A tryptophan on a beta strand is the most distinctive residue of this site on UPF0548 protein At2g17695, from Arabidopsis thaliana. The site also takes in another strand, adjoining loops and part of a helix, and the binder is a nanobody. Every structure and binding effect described here is computed, and none is measured.

Target sequence: MVFLSWGRPSSEQQQQVINKTGTFNYDNKYRGVSSRSIAKLKEDSEIDKDGFLINHARVLVGSGRESYEKGKKALQNWKHFGMDWAFVDPATPVETGKKFCICVKEVLPWVMLPLQVVYVDESRKSRKGPAHFGYGSGTLQGHLLAGEEKFSIELDGNGEVWYEITSFSKPAHFLSFLGYPYVKLRQKHFARHSSEAVLKHVNAS

Starting nanobody: QLQLVESGGGLVQAGGSMRLSCAASRNIRIDLMGWHRQAPGKQRELVAKIFLKNPYYADSVKGRFTISRDNTKNTVYLQMNSLKVEDTAVYYCAAYVNVTQERYWGQGTQVTVSS

A model of the two together, with the target as the first chain:
């Protein structure tokens, strides 16, 4: 099944999708695997053998504790979806187990893509030291892809603030399978626009 | 290939002031610019860095050094006040560029603080 809307999806339409969706549409052995480092993901031959494509973006967005806190708040408020062709209901809490939709405009219709937050990971080694905030979400039945995606913000040991997108995914629908080169292009396009949105938010006065 | 050229080093008495400059050779977007230093027999250490208008300082220089940046000239400055003998080092300009995902280093300029 594919969830479509001719106009910008309402909160009610999104809730109906959430109520109709089932469980995760990818193998349970991969649950939480997006939390691994990119190096470990690329070394895992099972991911490749099972047909997943790995996508990764890592962008410097700021420096210092204040920039990190702005970046964390940006993720919590879905500002990494700050673009005119994709969104998540900004009232959505970033909490393990929360089901939500990513709404994407494709030419004419909006597509509502159901996901569930698999984990939220936050660490702070000290008041002045490194810090990390991120969450991963997995695709549910009715999503055009099968896989998992992590969004994170990190304050590293050098005082630099990084926004990172890590995902593994494969087609879960004959339309995404037939149009997979277009899907790959859209994933790259999303990563670029998402990174720019976070960068703008962190550095806005 | 991006080149960083430092200027402004030299000899100064303790308590004095000095201003370092670093200019990038190309007009490309440089996301992070900064200064590191290396004293004889010591490891290179961060002094200050600036992302857009957001500075970050090592504890040893807070309140004494000011980093600033001229985005139109791709130039970063380090104003060093209340200099101490312990500030004596070779000062290196550094940059990071998101597009290339590379770090770039200048050749360094000597700063000597005499007592």
């Amino acid at each position: 099944m594919v969830f479509l809307s001719w106009g910008r999806p309402s909160s009610e339409q999104q809730q109906q999708v959430i109520n109709k969706t089932g469980t995760f549409n990818y193998d349970n052995k991969y649950r939480g695997v997006s939390s691994r480092s990119i190096a470990k993901l690329k070394e895992d031959s099972e991911i490749d053998k099972d047909g997943f494509l790995i996508n990764h973006a890592r962008v410097l967005v700021g420096s210092g504790r204040e920039s990190y806190e702005k970046g964390k708040k940006a993720l919590q408020n879905w500002k990494h979806f700050g673009m005119d062709w994709a969104f998540v209901d900004p009232a959505t809490p970033v909490e393990t187990g929360k089901k939500f939709c990513i709404c994407v405009k494709e030419v004419l219709p909006w597509v509502m893509l159901p996901l569930q937050v698999v984990y939220v990971d936050e660490s702070r080694k000290s008041r002045k030291g490194p810090a990390h905030f991120g969450y991963g979400s997995g695709t549910l039945q009715g999503h055009l892809l099968a896989g998992e995606e992590k969004f994170s913000i990190e304050l590293d040991g050098n005082g630099e603030v990084w926004y990172e997108i890590t995902s593994f995914s494969k087609p879960a629908h004959f339309l995404s399978f037939l149009g997979y080169p277009y899907v790959k292009l859209r994933q790259k396009h999303f990563a670029r626009h998402s990174s720019e949105a976070v960068l703008k938010h962190v550095n806005a006065s | 290939q991006l080149q960083l050229v430092e200027s402004g080093g030299g000899l100064v008495q303790a308590g004095g002031s000095m201003r370092l400059s670093c200019a990038a050779s190309r007009n490309i977007r440089i996301d992070l610019m900064g200064w590191h230093r290396q004293a004889p027999g010591k490891q290179r250490e961060l002094v200050a860095k600036i992302f857009l208008k957001n500075p970050y300082y090592a504890d040893s220089v807070k309140g004494r050094f000011t980093i600033s940046r001229d985005n139109t000239k791709n130039t970063v400055y380090l104003q060093m006040n209340s200099l101490k003998v312990e500030d004596t080092a070779v000062y290196y300009c550094a940059a990071y560029v998101n597009v290339t995902q590379e770090r770039y280093w200048g050749q360094g300029t000597q700063v000597t603080v005499s007592s």

Numbering runs sequentially along each chain, without an antibody scheme. The target's tryptophan is W162, joined in the strands by R58 through S63 and by E160. G64 and N158 lie in loops, and L199, V202 and N203 are helical.

The nanobody brings all three binding loops to this surface. L32 in CDR1 rests on the target's L60 and E160, CDR2 reaches from the strands to the helix, and CDR3 lies against the strands. Each trial makes one mutation in the parent, meaning the best design so far.

Q: What happens when R103K exchanges one positive side chain for another in CDR3?

A: The mutant is a far poorer predicted binder. R103 forms a salt bridge with the target's E160, whereas the lysine version cannot be placed reliably. Since the charge is preserved, the likely requirement is arginine's reach or its flat group of hydrogen-bond donors.

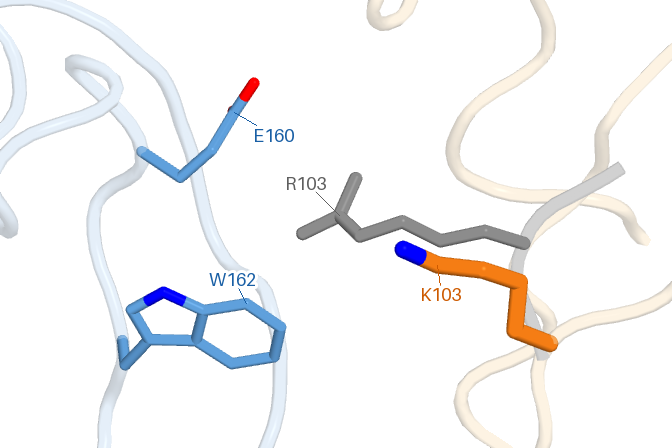
R103K beside the target's E160 and W162, with the old side chain gray, the new one orange and target residues blue. In every panel, a dashed line is a polar contact in that particular model; the text follows the consensus of the predictions, so the two can differ.

Q: How does an aromatic ring fare in CDR3, with N98F?

A: It is far inferior by the score. N98 lies against the target's L60 and hydrogen-bonds to its backbone. Phenylalanine has no polar group to make that bond, which may be why no dependable binding arrangement emerges.

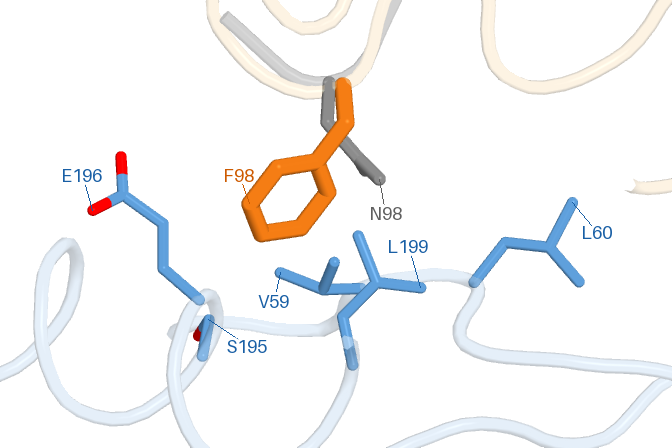
N98F near the target's V59, L60 and L199, with the old binder laid onto the new pose.

Q: Does lengthening an amide in CDR2, through N54Q, make a difference?

A: Predicted binding is about the same, so the parent stays. The residue's backbone still hydrogen-bonds to the target's S63. Glutamine adds a bond to the target's S67, and the binder's N98 now touches target V59, but extra contacts need not bring a net benefit.

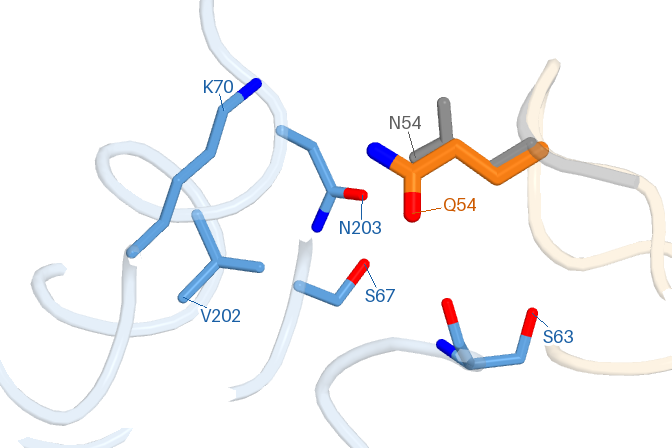
N54Q among the target's S63, S67, K70, V202 and N203.

Q: What if K49L replaces a CDR2 charge with a hydrocarbon?

A: This design is expected to be a slightly weaker binder. K49 makes a salt bridge with the target's E160 and a hydrogen bond to the backbone of its N158. Leucine instead meets target L60, with the nanobody docked differently. That nonpolar contact may partly repay the lost polar ones.

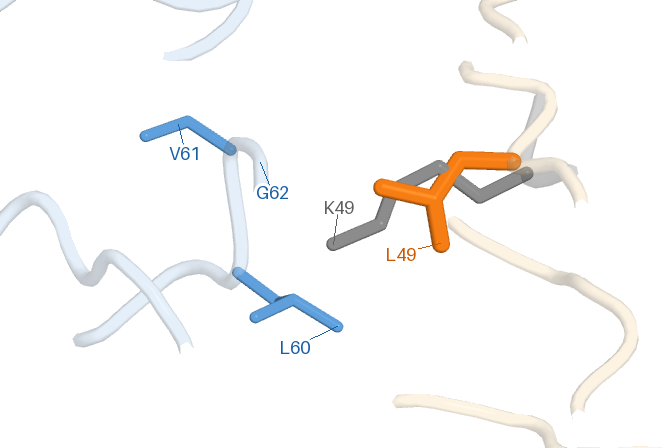
K49L with the target's L60, V61 and G62, the old binder overlaid on the new pose.

Q: And if Q101D puts a negative charge in CDR3?

A: The result is a much poorer predicted binder. Q101 hydrogen-bonds to the backbone of the target's R58, while the aspartate variant has no trustworthy placement. Being shorter and unable to donate a hydrogen bond, aspartate probably cannot take over that role.

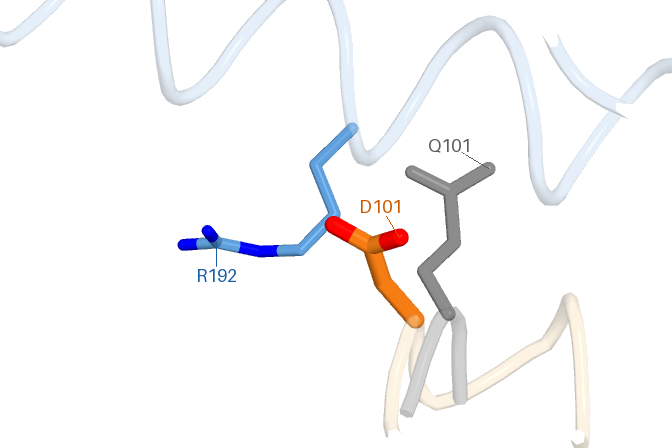
Q101D and the target's R192, with the old binder laid onto the new pose.

Q: Back at position 98, what does the branched side chain of N98I do?

A: Much weaker binding is expected, and the docking is uncertain. Isoleucine is closer to asparagine in size than phenylalanine is, so bulk alone looks a less likely explanation. Neither replacement can make the side-chain hydrogen bond to the target's L60 backbone.

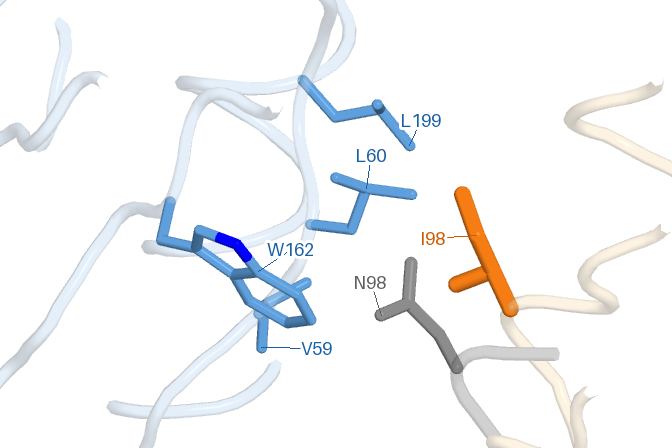
N98I with the target's V59, L60, W162 and L199.

Q: One step along CDR3, how does V99F turn out?

A: It is inferior by the score. Neither residue keeps a steady contact with the target, so the effect is presumably indirect. The binder's Q101 loses its bond to the target's R58 backbone, and binder K62 comes close to the like-charged target K128. A new bond from binder N54 to the target's S63 backbone apparently does not compensate.

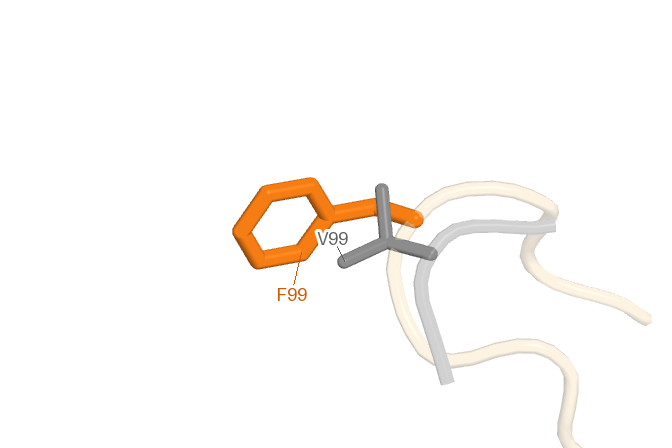
V99F, with no target residue near enough to draw.

Q: What comes of a large polar ring in CDR3, with Q101Y?

A: This is a far poorer predicted binder. The parent's bond to the target's R58 backbone gives way to a complex that cannot be modelled with confidence. Tyrosine can donate a hydrogen bond, but probably not from where glutamine does.

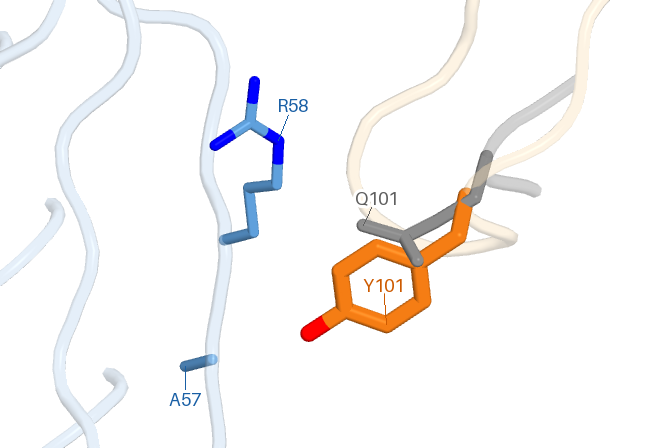
Q101Y beside the target's A57 and R58.

Q: What about the reverse exchange elsewhere in that loop, Y96Q?

A: By the score, it is far inferior. Y96 rests on the target's L60 and W162, and with glutamine there the nanobody finds no convincing position. Those nonpolar side chains seem to need the broad face of a ring, which a flexible amide lacks.

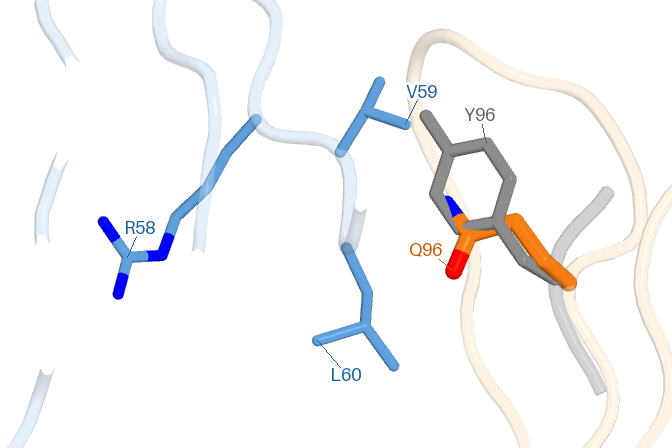
Y96Q near the target's R58, V59 and L60, the old binder overlaid on the new pose.

Q: What follows when F51V trims a ring from CDR2?

A: The mutant is a better predicted binder and becomes the parent. Phenylalanine touches the target's L60, V61, G62 and N203, of which valine keeps G62 and N203. Elsewhere, binder R29 gains a salt bridge with target E196, and binder K49 meets target S63. The binder's N54 trades its bond to S63 for contact with N203. The smaller residue may let the surrounding loops settle more comfortably.

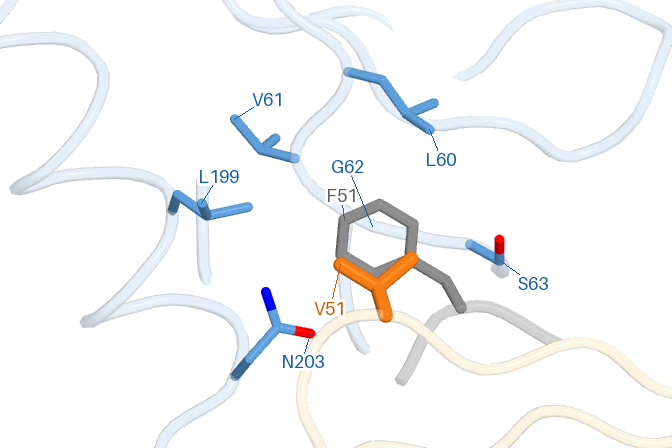
F51V amid the target's L60 through S63, L199 and N203.

Q: With V51 in place, what does shrinking a CDR3 residue through V99A do?

A: It gives a poorer predicted binder. Position 99 still has no lasting target contact, yet the nanobody shifts. Its V51 picks up the target's L60 and S63, and its L52 moves from target N203 to V61. The R29 salt bridge and K49's contact with target S63 disappear. Valine may help hold CDR3 in shape.

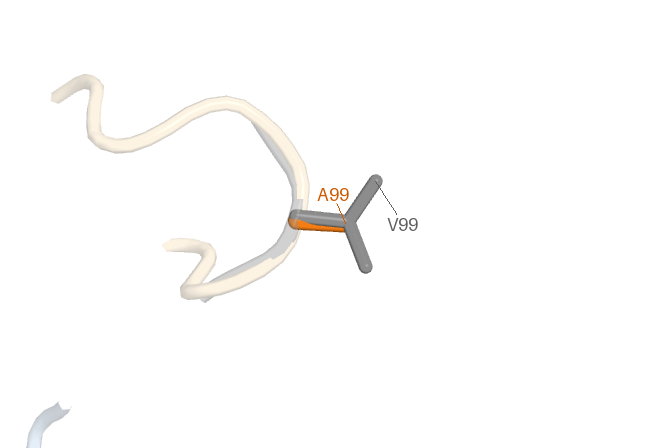
V99A, with no target residue within drawing range.

Q: How is a small polar residue received in CDR2, with L52T?

A: The score is essentially level, and leucine stays. Threonine keeps the contact with the target's N203 and adds a hydrogen bond to it. Binder K49 and Y56 gain packing against target E160 and G159 respectively, and binder D59 pairs with target K128, while binder N54 leaves N203. These contacts do not explain the lack of change.

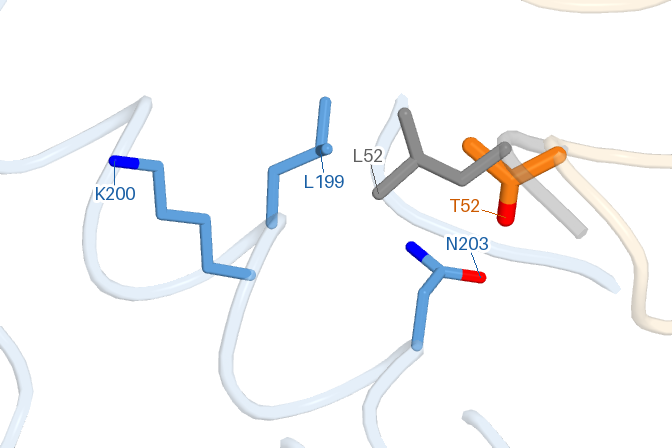
L52T beside the target's L199, K200 and N203.

Q: Suppose V99L adds just one carbon to that CDR3 valine?

A: Weaker binding is expected. Leucine has no steady hold on the target either, and the same contacts come and go as with alanine, including the loss of binder R29's salt bridge to target E196. Larger and smaller residues behaving alike suggests that this parent is sensitive to the loop's shape.

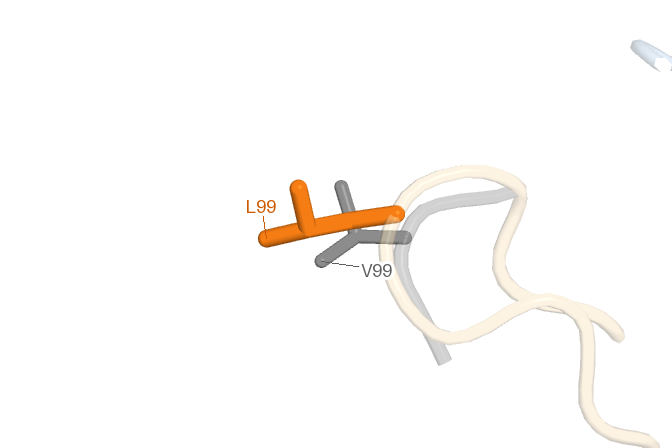
V99L, with no target residue close enough to show.

Q: What if L52V takes one carbon away in CDR2?

A: This design is superior by the score and is carried forward. Valine touches the target's N203, as leucine does. Binder V51 regains target L60, binder N54 swaps its N203 contact for a backbone bond to target S63, and binder Y56 leaves S63 for target G159. Since similarly shaped threonine brings no gain, a nonpolar side chain branched near the backbone may be what suits this spot.

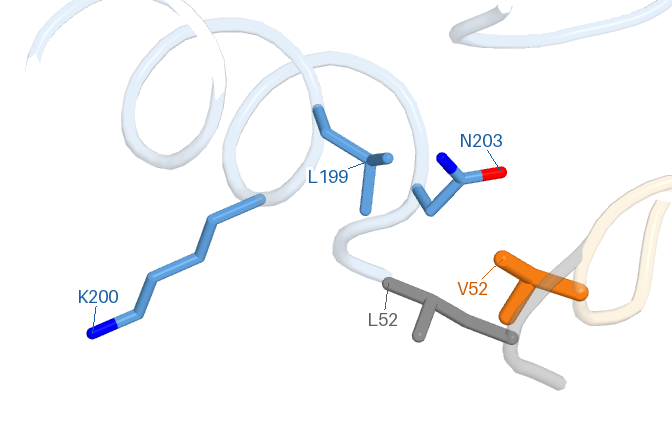
L52V against the target's L199, K200 and N203.

Q: How does V99L behave now that the parent carries both V51 and V52?

A: Predicted binding hardly changes, and V99 is retained. Neither residue engages the target steadily, though binder K49 and Y56 now touch target S63. Only position 52 separates this from the earlier V99L trial, so a mutation's cost can depend on a different loop.

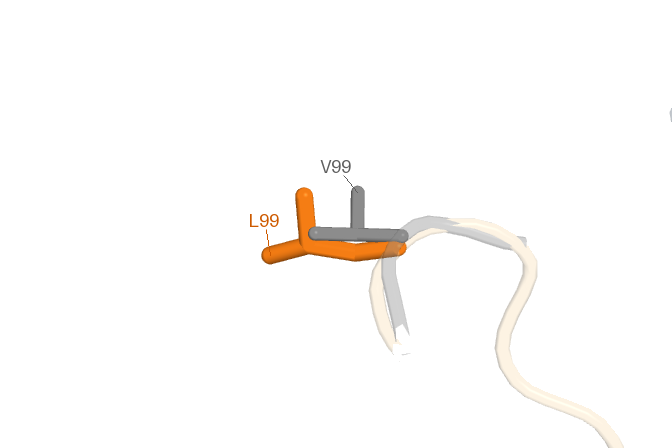
V99L in this parent, with no target residue near enough to draw.

Q: Does a hydroxyl-bearing ring, N98Y, behave differently from the other replacements at that CDR3 position?

A: No, it too is a far poorer predicted binder. In this parent N98 fits against the target's V59 and L60 and bonds to the L60 backbone, while tyrosine leaves the complex ill defined. A hydrogen-bonding group apparently has to come on a short side chain.

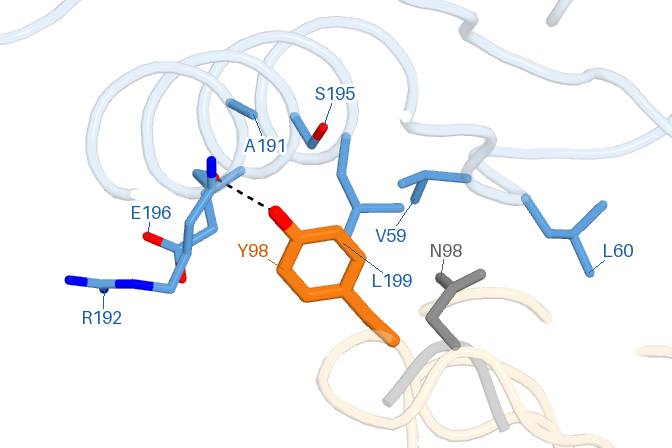
N98Y with target residues including V59, L60, R192, E196 and L199.

Q: What is the effect of extending a CDR2 valine with V52I?

A: The two designs are about equal by the score, so valine remains. Isoleucine keeps the contact with the target's N203, and binder V51 adds one with target S63. The tie fits the idea that nonpolar branching near the backbone matters more here than exact size.

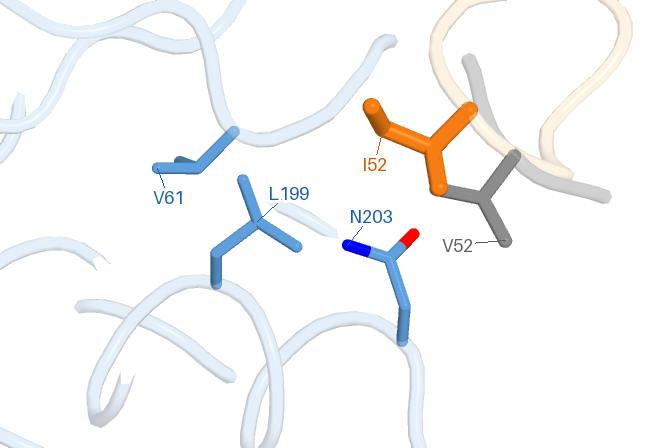
V52I near the target's V61, L199 and N203.

Q: What happens when Y56T keeps a hydroxyl in CDR2 but drops the ring?

A: The mutant is expected to be a slightly stronger binder, and the mutation is kept. Tyrosine lies over the target's G64 and G159, whereas threonine hydrogen-bonds to its S63. Binder V51 loses touch with target L60, and binder N54 loses its backbone bond to S63, which may be why the gain is small.

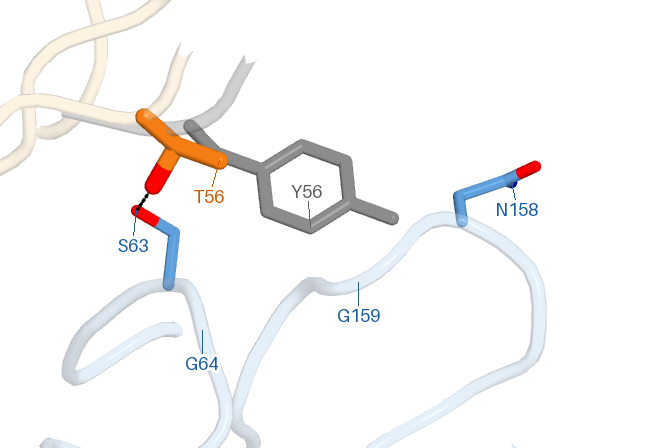
Y56T among the target's S63, G64, N158 and G159.

The best design overall carries F51V/L52V/Y56T. It is a far better predicted binder than the start, and its interface is modelled with confidence.

Final nanobody: QLQLVESGGGLVQAGGSMRLSCAASRNIRIDLMGWHRQAPGKQRELVAKIVVKNPTYADSVKGRFTISRDNTKNTVYLQMNSLKVEDTAVYYCAAYVNVTQERYWGQGTQVTVSS

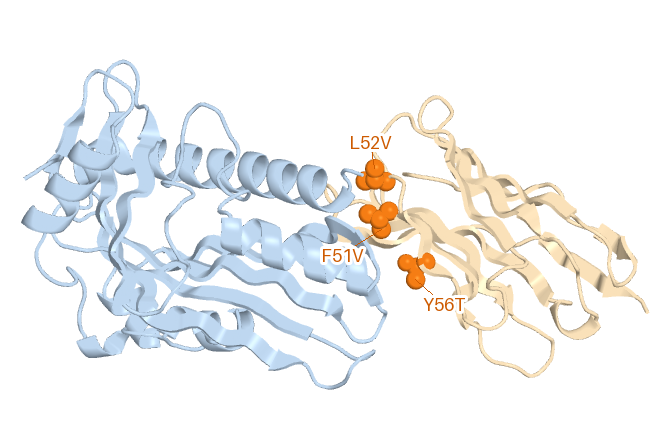
The whole final complex, with the target pale blue, the binder pale orange and the side chains that differ from the start as orange spheres.

What, then, does this target want from a binder? Along its strands, the predictions favor specific CDR3 chemistry: aromatic Y96 on the target's L60 and W162, the short amide of N98 bonded to the L60 backbone, and R103 paired with target E160. They also favor Q101, although its bond to target R58 is not a steady feature of the final model. Binder K49 engages E160 as well, with a smaller penalty for replacement, and L32 covers L60 and E160 but goes untested.

In CDR2, the predictions favor compact side chains: valine at 51 over the target's G62, valine or isoleucine at 52 against its N203 and, by a slight margin, threonine at 56 bonded to its S63.

The changes to avoid, by these predictions, are lysine at binder position 103, glutamine at 96, aromatic or bulky nonpolar residues at 98, and aspartate or tyrosine at 101. Valine remains the safest modelled choice at 99, even without a steady contact of its own.